Substitutions in a nanobody against phosphoglycolate phosphatase

The target is phosphoglycolate phosphatase from Synergistota.

Target sequence: MTIECVIFDFDMTLVDSSYAVTESMNRVAEKEGLPGVTREDVLSVIGIPIRESWEKIWGRFEESWLTDFRAGFSQQEYAGILPFPGTVRVLEELSTRGVRLGIASNRQKPAPPLQVLKLDGYFDSVVGMDDVERGKPAPDMILKGMSDLGGRPDTTLFVGDTADDMAAGRSAGIRPVGLTTGFFTPEVLYSAGAWRVFDSVEDVLSLFEPGATACD

Starting nanobody, numbered sequentially along the chain: QVQLVESGGGVVQPGRSLRLSCAASGFTSLDFYMGWYRQAPGKQRELVASINWLGGSTNYADSVKGRFTISRDNSKNTMYLQMNSLKPEDTAVYYCARWSLSSLLSGDDKIYWGQGTQVTVSS

Backbone model:
Amino acid sequence: MTIECVIFDFDMTLVDSSYAVTESMNRVAEKEGLPGVTREDVLSVIGIPIRESWEKIWGRFEESWLTDFRAGFSQQEYAGILPFPGTVRVLEELSTRGVRLGIASNRQKPAPPLQVLKLDGYFDSVVGMDDVERGKPAPDMILKGMSDLGGRPDTTLFVGDTADDMAAGRSAGIRPVGLTTGFFTPEVLYSAGAWRVFDSVEDVLSLFEPGATACD
Amino acid sequence: QVQLVESGGGVVQPGRSLRLSCAASGFTSLDFYMGWYRQAPGKQRELVASINWLGGSTNYADSVKGRFTISRDNSKNTMYLQMNSLKPEDTAVYYCARWSLSSLLSGDDKIYWGQGTQVTVSS
Repeated sequence: MTIECVIFDFDMTLVDSSYAVTESMNRVAEKEGLPGVTREDVLSVIGIPIRESWEKIWGRFEESWLTDFRAGFSQQEYAGILPFPGTVRVLEELSTRGVRLGIASNRQKPAPPLQVLKLDGYFDSVVGMDDVERGKPAPDMILKGMSDLGGRPDTTLFVGDTADDMAAGRSAGIRPVGLTTGFFTPEVLYSAGAWRVFDSVEDVLSLFEPGATACD
Repeated sequence: QVQLVESGGGVVQPGRSLRLSCAASGFTSLDFYMGWYRQAPGKQRELVASINWLGGSTNYADSVKGRFTISRDNSKNTMYLQMNSLKPEDTAVYYCARWSLSSLLSGDDKIYWGQGTQVTVSS
């Protein structure tokens, strides 16, 4: 199998979104006179609803804090977004190899953060929730991305970090690649339909070596 | 339409056991937690136990560790709470709840609730 197109999820696949969350929480903390939080603090409460997580971190919760978090988060979500260390390298290498690249994200509009990070130039397709009727795990945005890129199912990959990403890829008829850069184990990603699982986005380049896709 | 339906509540004597069930339907995302909250009369609702649905990791409130066990059956979209060694202070309405794995990362605090089932522990 020759890979001609790669479609990526954005958050926790190309960029580490936990920094943006940490920054938004720290703006609330500064305004409200609460202790600052580390990225490790944020990661320790992943999976707990926001009220309970903030009660755990700060000892209490006020509804006004959540309102401020959302306002600052939406207006400032680009300020804390950082690419994973391998993101630029993988995009440059795939582009050099003539691989067509796309984004399929459950963000409403993923183009603005790509532009801020100066990554938008790598992509010939950028699909968000505003462009489709249904988000992942439905196949809609992956199918649109593949169509935009002129790709075929057997030569297109979808790379993401969640169970919904794996399910969306399978539902679109393509092989999904899972990354452990989010909050899912390889076991969960495989159970949701991952074809391959890696620990880093740049490990995707191993799929472009001779014999890498011979299984099948 | 999404739905969470609890069952298994009742009246029991201290030291006995009950098993709660929560059947989920209408949801499409695979990226979620489910859990049990309880609310005793005059008290705030509290998270008792939670489970990462696909990953299987669990969390418990200190007051129930060692006595309660959360579990799930993926084929039935059903979560369970096995409650052993029940005490009068466990008397509450128990609510099934579901929320996104990415709640904090997205700022989405939506929790889906069941209607609740009464558990009463008394002699």

All structures and binding changes described here are computational predictions, not experimental observations.

Round 1 makes the substitution p.Ser102Leu in the binder's CDR3 loop, where the serine has no steady contact with the target. Keep or toss, binding-wise? Toss; predicted binding is far worse than for the starting design, which remains the baseline, the best design so far. The variant cannot be placed reliably on the target, so contacts offer no explanation.

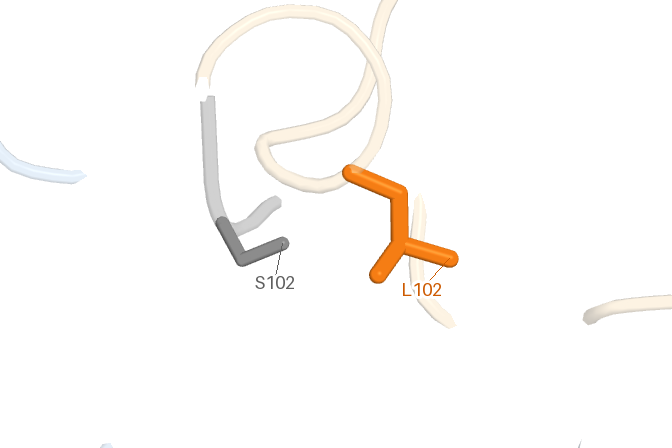
The p.Ser102Leu variant is laid onto the baseline pose, with the old side chain gray and the new one orange; target residues, blue in close-ups, are too distant to be drawn here. In every panel, a dashed line is a polar contact in that particular model; the discussion ignores those that don't recur across predictions.

Round 2 tries p.Ile111Phe in CDR3, where the isoleucine rests against target Pro49. If the baseline acquires this substitution, which direction does binding move? Downward, and steeply, the model predicts, so Ile111 stays. No trustworthy bound arrangement emerges. An aromatic ring may be too bulky for the space beside the proline, but that is only an inference.

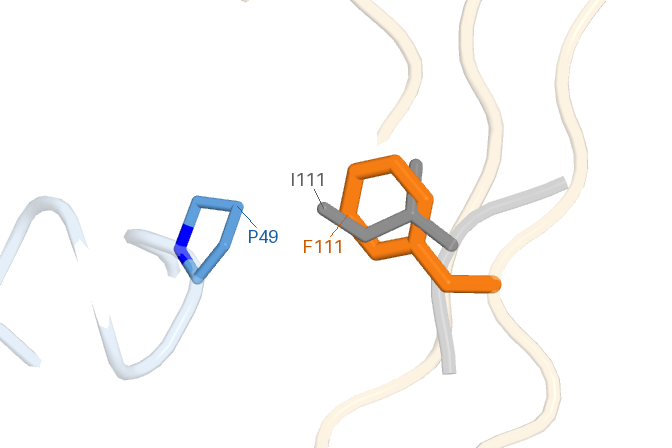
The p.Ile111Phe variant is superimposed on the baseline pose beside target Pro49.

Round 3 brings p.Ser103Pro to CDR3, at a serine that only grazes target Ile50. Should we worry that it might wreck binding? Yes, binding is predicted to fall far below the baseline, and Ser103 is retained. The variant's placement is too uncertain to supply contacts. Proline restricts the backbone and removes its amide hydrogen, which could disturb the shape of the loop.

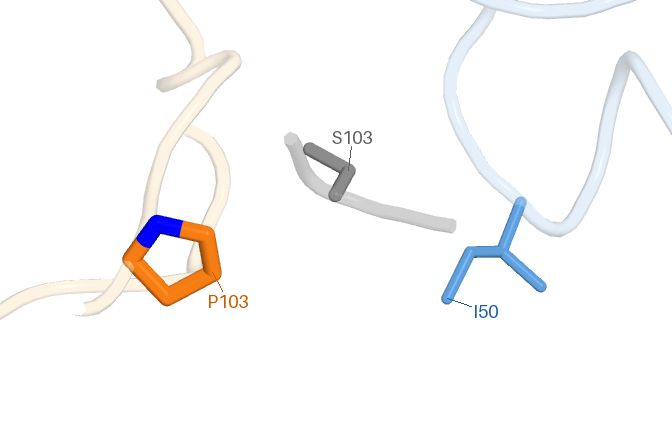
The p.Ser103Pro variant is overlaid on the baseline pose near target Ile50.

Round 4 makes p.Leu104Trp in CDR3, where the leucine lies against target Val21 and Met25. Does this variant retain less predicted affinity than the baseline? No, it is computed to hold more, and it becomes the new baseline. Trp104 keeps target Val21, leaves Met25, and reaches Met12, Ser17, Ser18, Val42, Ile46 and Phe183. Its broad indole ring probably fills this largely nonpolar pocket more fully than leucine can. Nearby, binder Leu105 shifts from target Ile46 to Asp11 and Phe73, and binder Trp99 loses its hydrogen bond to the backbone of target Gly47.

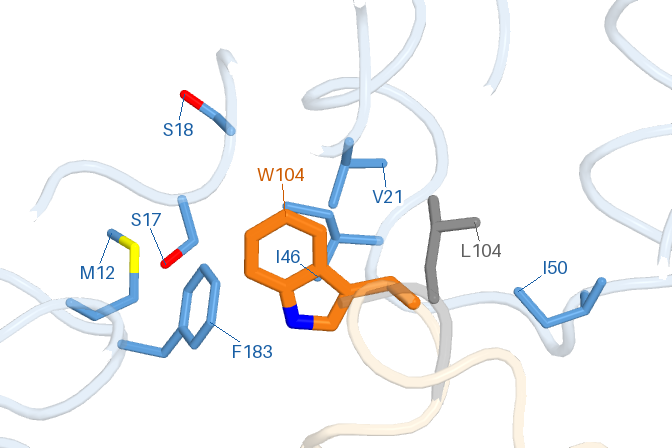
The p.Leu104Trp site is shown with target Met12, Ser17, Ser18, Val21, Ile46, Ile50 and Phe183.

Round 5 tries p.Asn52Phe in the binder's CDR2, where the asparagine just brushes target Phe183 and Phe184. How does binding shift, if at all? It shifts upward in the prediction, so the baseline now carries both Phe52 and Trp104. The new ring settles against both target phenylalanines, and binder Trp99 regains its hydrogen bond to the backbone of target Gly47. An aromatic side chain likely covers this hydrophobic patch better than a small polar amide.

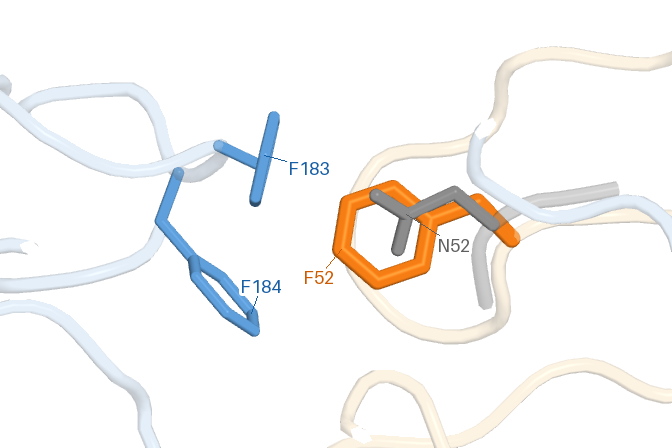
The p.Asn52Phe site appears with target Phe183 and Phe184.

Round 6 makes p.Leu101Lys in CDR3, where the baseline's leucine also leans on target Phe183 and Phe184. Is it one to keep or toss? Toss; modelled binding worsens greatly. Lys101 still touches both rings, but binder Phe52 loses target Phe183 and binder Trp104 loses target Ser17, among other shifts. The likely cost is bringing a positive charge, which prefers water, into a hydrophobic cluster with no salt bridge to compensate.

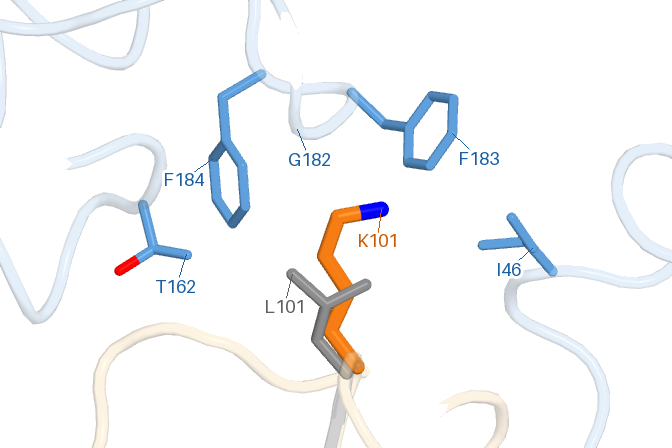
The p.Leu101Lys site is drawn with target Ile46, Thr162, Gly182, Phe183 and Phe184.

Round 7 tries p.Asp31Asn in CDR1. The binder's aspartate hydrogen-bonds to target Thr162 and to the backbone of Ala163 and Asp164. It also sits against target Thr162, Asp164 and Phe184, with its negative charge close to that of Asp164. Supposing the baseline takes on this substitution, which way does binding go? Downward, according to the model, so Asp31 stays.

Asn31 preserves those contacts, removes the pairing of like charges and adds a hydrogen bond to target Asp164, so the contacts do not explain the decline. Perhaps a charged carboxylate accepts hydrogen bonds from the target backbone more strongly than a neutral amide does.

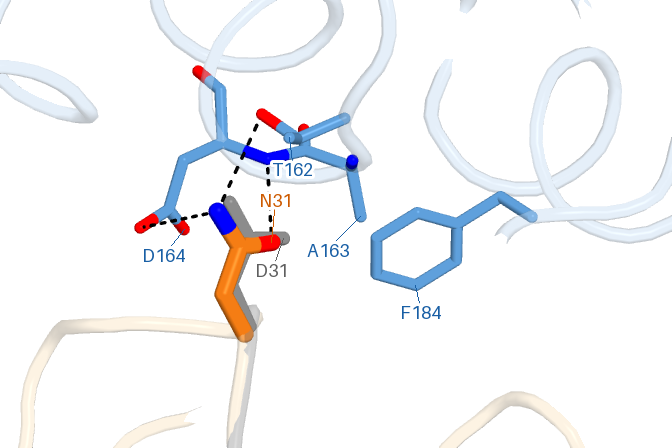
The p.Asp31Asn site is shown with target Thr162, Ala163, Asp164 and Phe184.

Round 8 makes p.Asp31His, replacing the same aspartate that bonds to target Thr162, Ala163 and Asp164. Is there reason to fear for binding? Yes, it is predicted to worsen sharply, and the baseline stands. His31 merely rests against target Asp164, with none of the hydrogen bonds. Binder Phe52 also loses target Phe183, and binder Trp104 loses target Met12 and Ser17. The imidazole ring probably cannot match the carboxylate's fit.

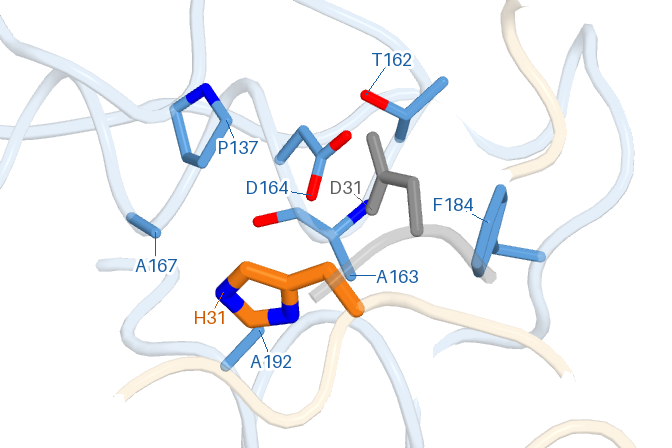
The p.Asp31His site appears among target residues including Thr162, Ala163, Asp164 and Phe184.

Round 9 puts p.Asp31Ser at that hydrogen-bonded aspartate. Is the variant expected to retain less affinity than the baseline? Yes, far less in the calculation, and it is set aside. Ser31 forms a hydrogen bond to target Asp164 and touches Phe184, but the bonds to target Thr162 and the neighbouring backbone are gone. Serine is polar, yet seems too short to span the same partners.

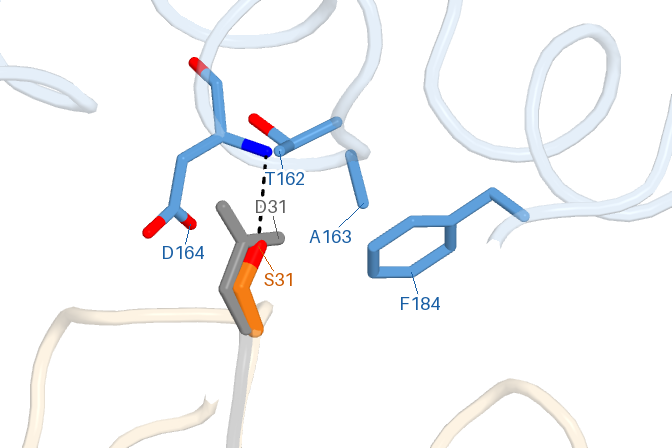
The p.Asp31Ser site is drawn beside target Thr162, Ala163, Asp164 and Phe184.

Round 10 tries p.Asp31Gly, again where the binder meets target Thr162 through Asp164 and Phe184. Can we tell how binding shifts, if it does? It is predicted to shift far downward, leaving the baseline unchanged. Gly31 only skims target Ala163, Asp164 and Phe184. CDR3 contacts rearrange, and binder Phe52 parts from target Phe183. With no side chain, the position presumably stops anchoring CDR1, and glycine's flexibility may add to the cost.

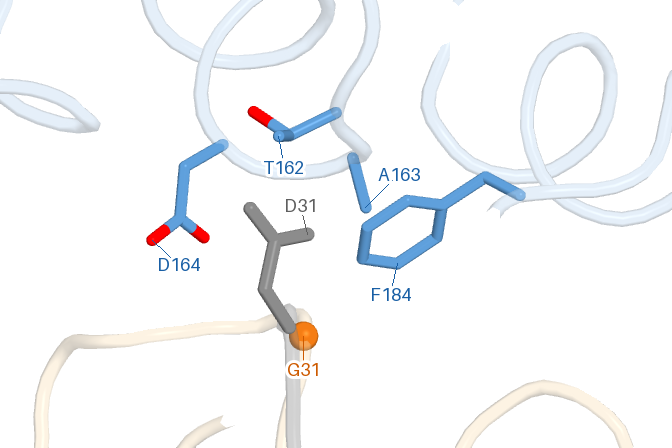
The p.Asp31Gly site is pictured with target Thr162, Ala163, Asp164 and Phe184.

Round 11 makes p.Leu30Ile in CDR1, where the leucine contacts target Ala163 and uses its backbone to hydrogen-bond to target Asp164. As far as binding goes, keep or toss? Toss; computed binding is much worse than the baseline's. Ile30 keeps both interactions and also presses on target Asp164, while binder Asp31 trades packing against target Thr162 for Ala163. These modest changes do not account for so large a drop. Branching next to the backbone may strain the loop that positions Asp31.

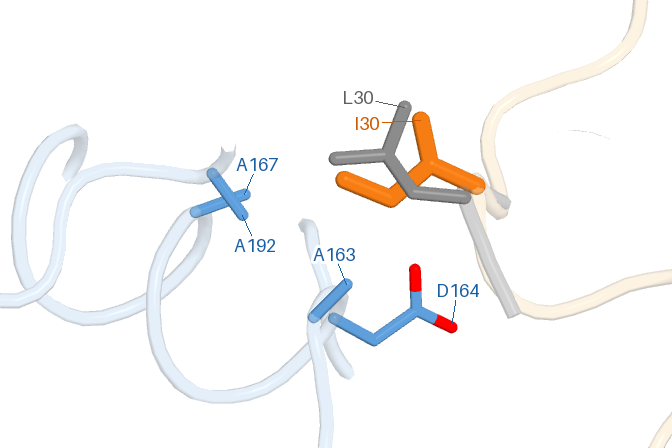
The p.Leu30Ile site is shown with target Ala163, Asp164, Ala167 and Ala192.

Round 12 tries p.Trp104Tyr in CDR3, where the tryptophan occupies the pocket that includes target Met12, Val21, Val42, Ile46 and Phe183. Were the baseline to acquire it, where would binding move? Downward, the prediction says, so Trp104 remains. Tyr104 keeps target Val21 and Ile46 but otherwise packs against Ile50 and Phe69. It hydrogen-bonds to target Ser53 and Trp54 and, through its backbone, to Arg70. These new bonds apparently do not repay the loss of the larger ring's broad packing.

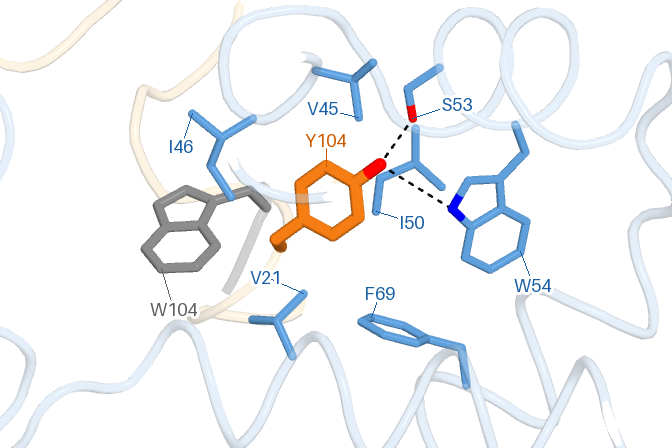
The p.Trp104Tyr site appears with target Val21, Val45, Ile46, Ile50, Ser53, Trp54 and Phe69.

Round 13 brings p.Leu105Ile to CDR3, where the leucine touches target Asp11 and Phe73. Should we be worried about binding? No, the substitution seems to leave predicted binding about where it is, and the baseline keeps Leu105. Ile105 holds the same partners and adds target Ser17, suggesting that either branching pattern fits here.

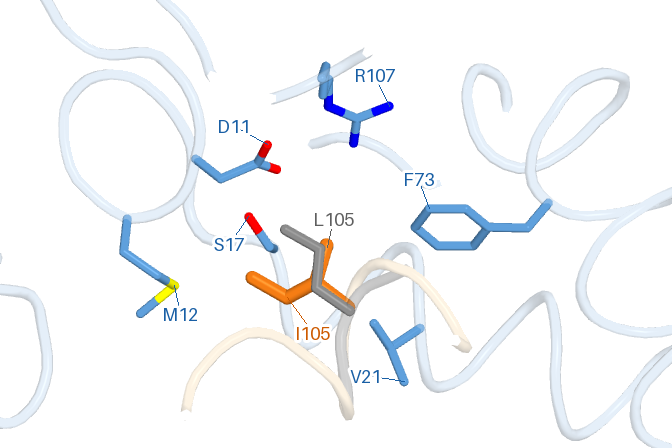
The p.Leu105Ile site is drawn with target Asp11, Met12, Ser17, Val21, Phe73 and Arg107.

Round 14 makes p.Leu105Gln at the same leucine, beside target Asp11 and Phe73. Does this variant retain less modelled affinity than the baseline? No, it is predicted to retain about the same, and Leu105 again stays. Gln105 touches target Ser17 in place of the leucine's partners. Since a polar amide serves about as well as either hydrocarbon side chain, those particular contacts probably contribute little.

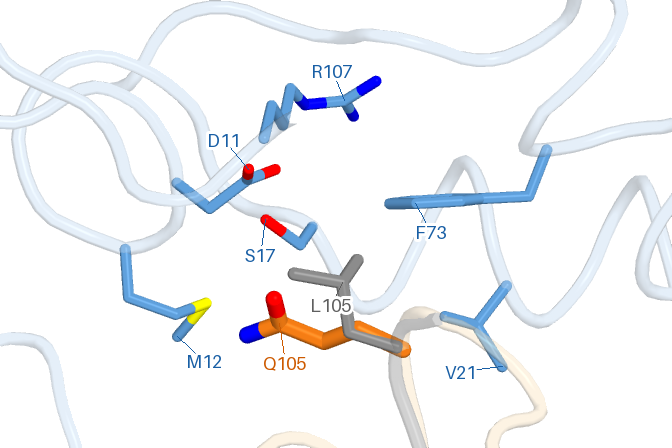
The p.Leu105Gln site is shown among target Asp11, Met12, Ser17, Val21, Phe73 and Arg107.

Round 15 tries p.Asp31Leu in CDR1, at the aspartate bonded to target Thr162 and the backbone of Ala163 and Asp164. What shift in binding, if any, comes with it? A large downward one is predicted, and the baseline holds. The model finds no dependable placement, so new contacts cannot be read. Leucine resembles aspartate in outline, but its side chain cannot form hydrogen bonds, which plausibly explains the loss.

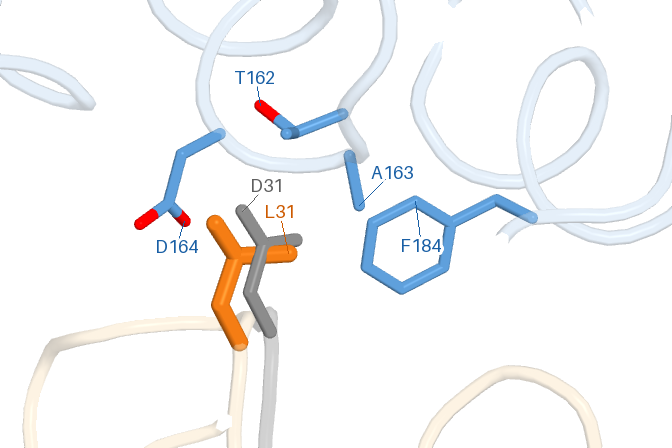
The p.Asp31Leu variant is laid onto the baseline pose with target Thr162, Ala163, Asp164 and Phe184.

The best design overall carries p.Leu104Trp and p.Asn52Phe. It is predicted to bind far better than the starting nanobody, and its interface is modelled with confidence.

Final sequence: QVQLVESGGGVVQPGRSLRLSCAASGFTSLDFYMGWYRQAPGKQRELVASIFWLGGSTNYADSVKGRFTISRDNSKNTMYLQMNSLKPEDTAVYYCARWSLSSWLSGDDKIYWGQGTQVTVSS

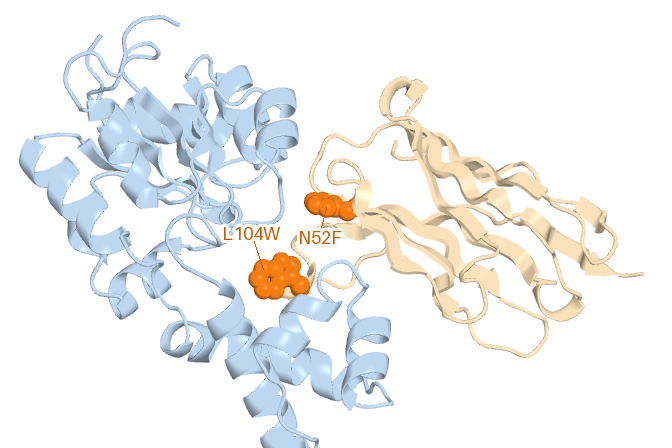
The whole final complex is shown with the target pale blue, the binder pale orange, and the side chains from p.Asn52Phe and p.Leu104Trp as orange spheres.

Against this target, the predictions favor broad hydrophobic packing combined with a precise polar anchor. Binder position 104 does best with tryptophan, ahead of leucine or tyrosine, in the pocket around target Met12, Val21, Val42 and Ile46. Over target Phe183 and Phe184, the preferred binder residues are an aromatic Phe52 and an uncharged Leu101. The anchor is binder Asp31, bonded to target Thr162 and the backbone of Ala163 and Asp164. It outperforms every replacement tried, despite the like charge nearby.

Other modelled contacts, whose importance is untested, include binder Tyr37 with target Glu52, binder Trp99 with target Gly47 and Pro49, and a salt bridge from binder Asp109 to target Arg70. Within the binder, position 105 is tolerant, accepting leucine, isoleucine or glutamine. The predictions argue against replacing Asp31, and against isoleucine at 30, lysine at 101, leucine at 102, proline at 103 and phenylalanine at 111. They also counsel against assuming that a conservative substitution, or one at a residue with little target contact, will be harmless.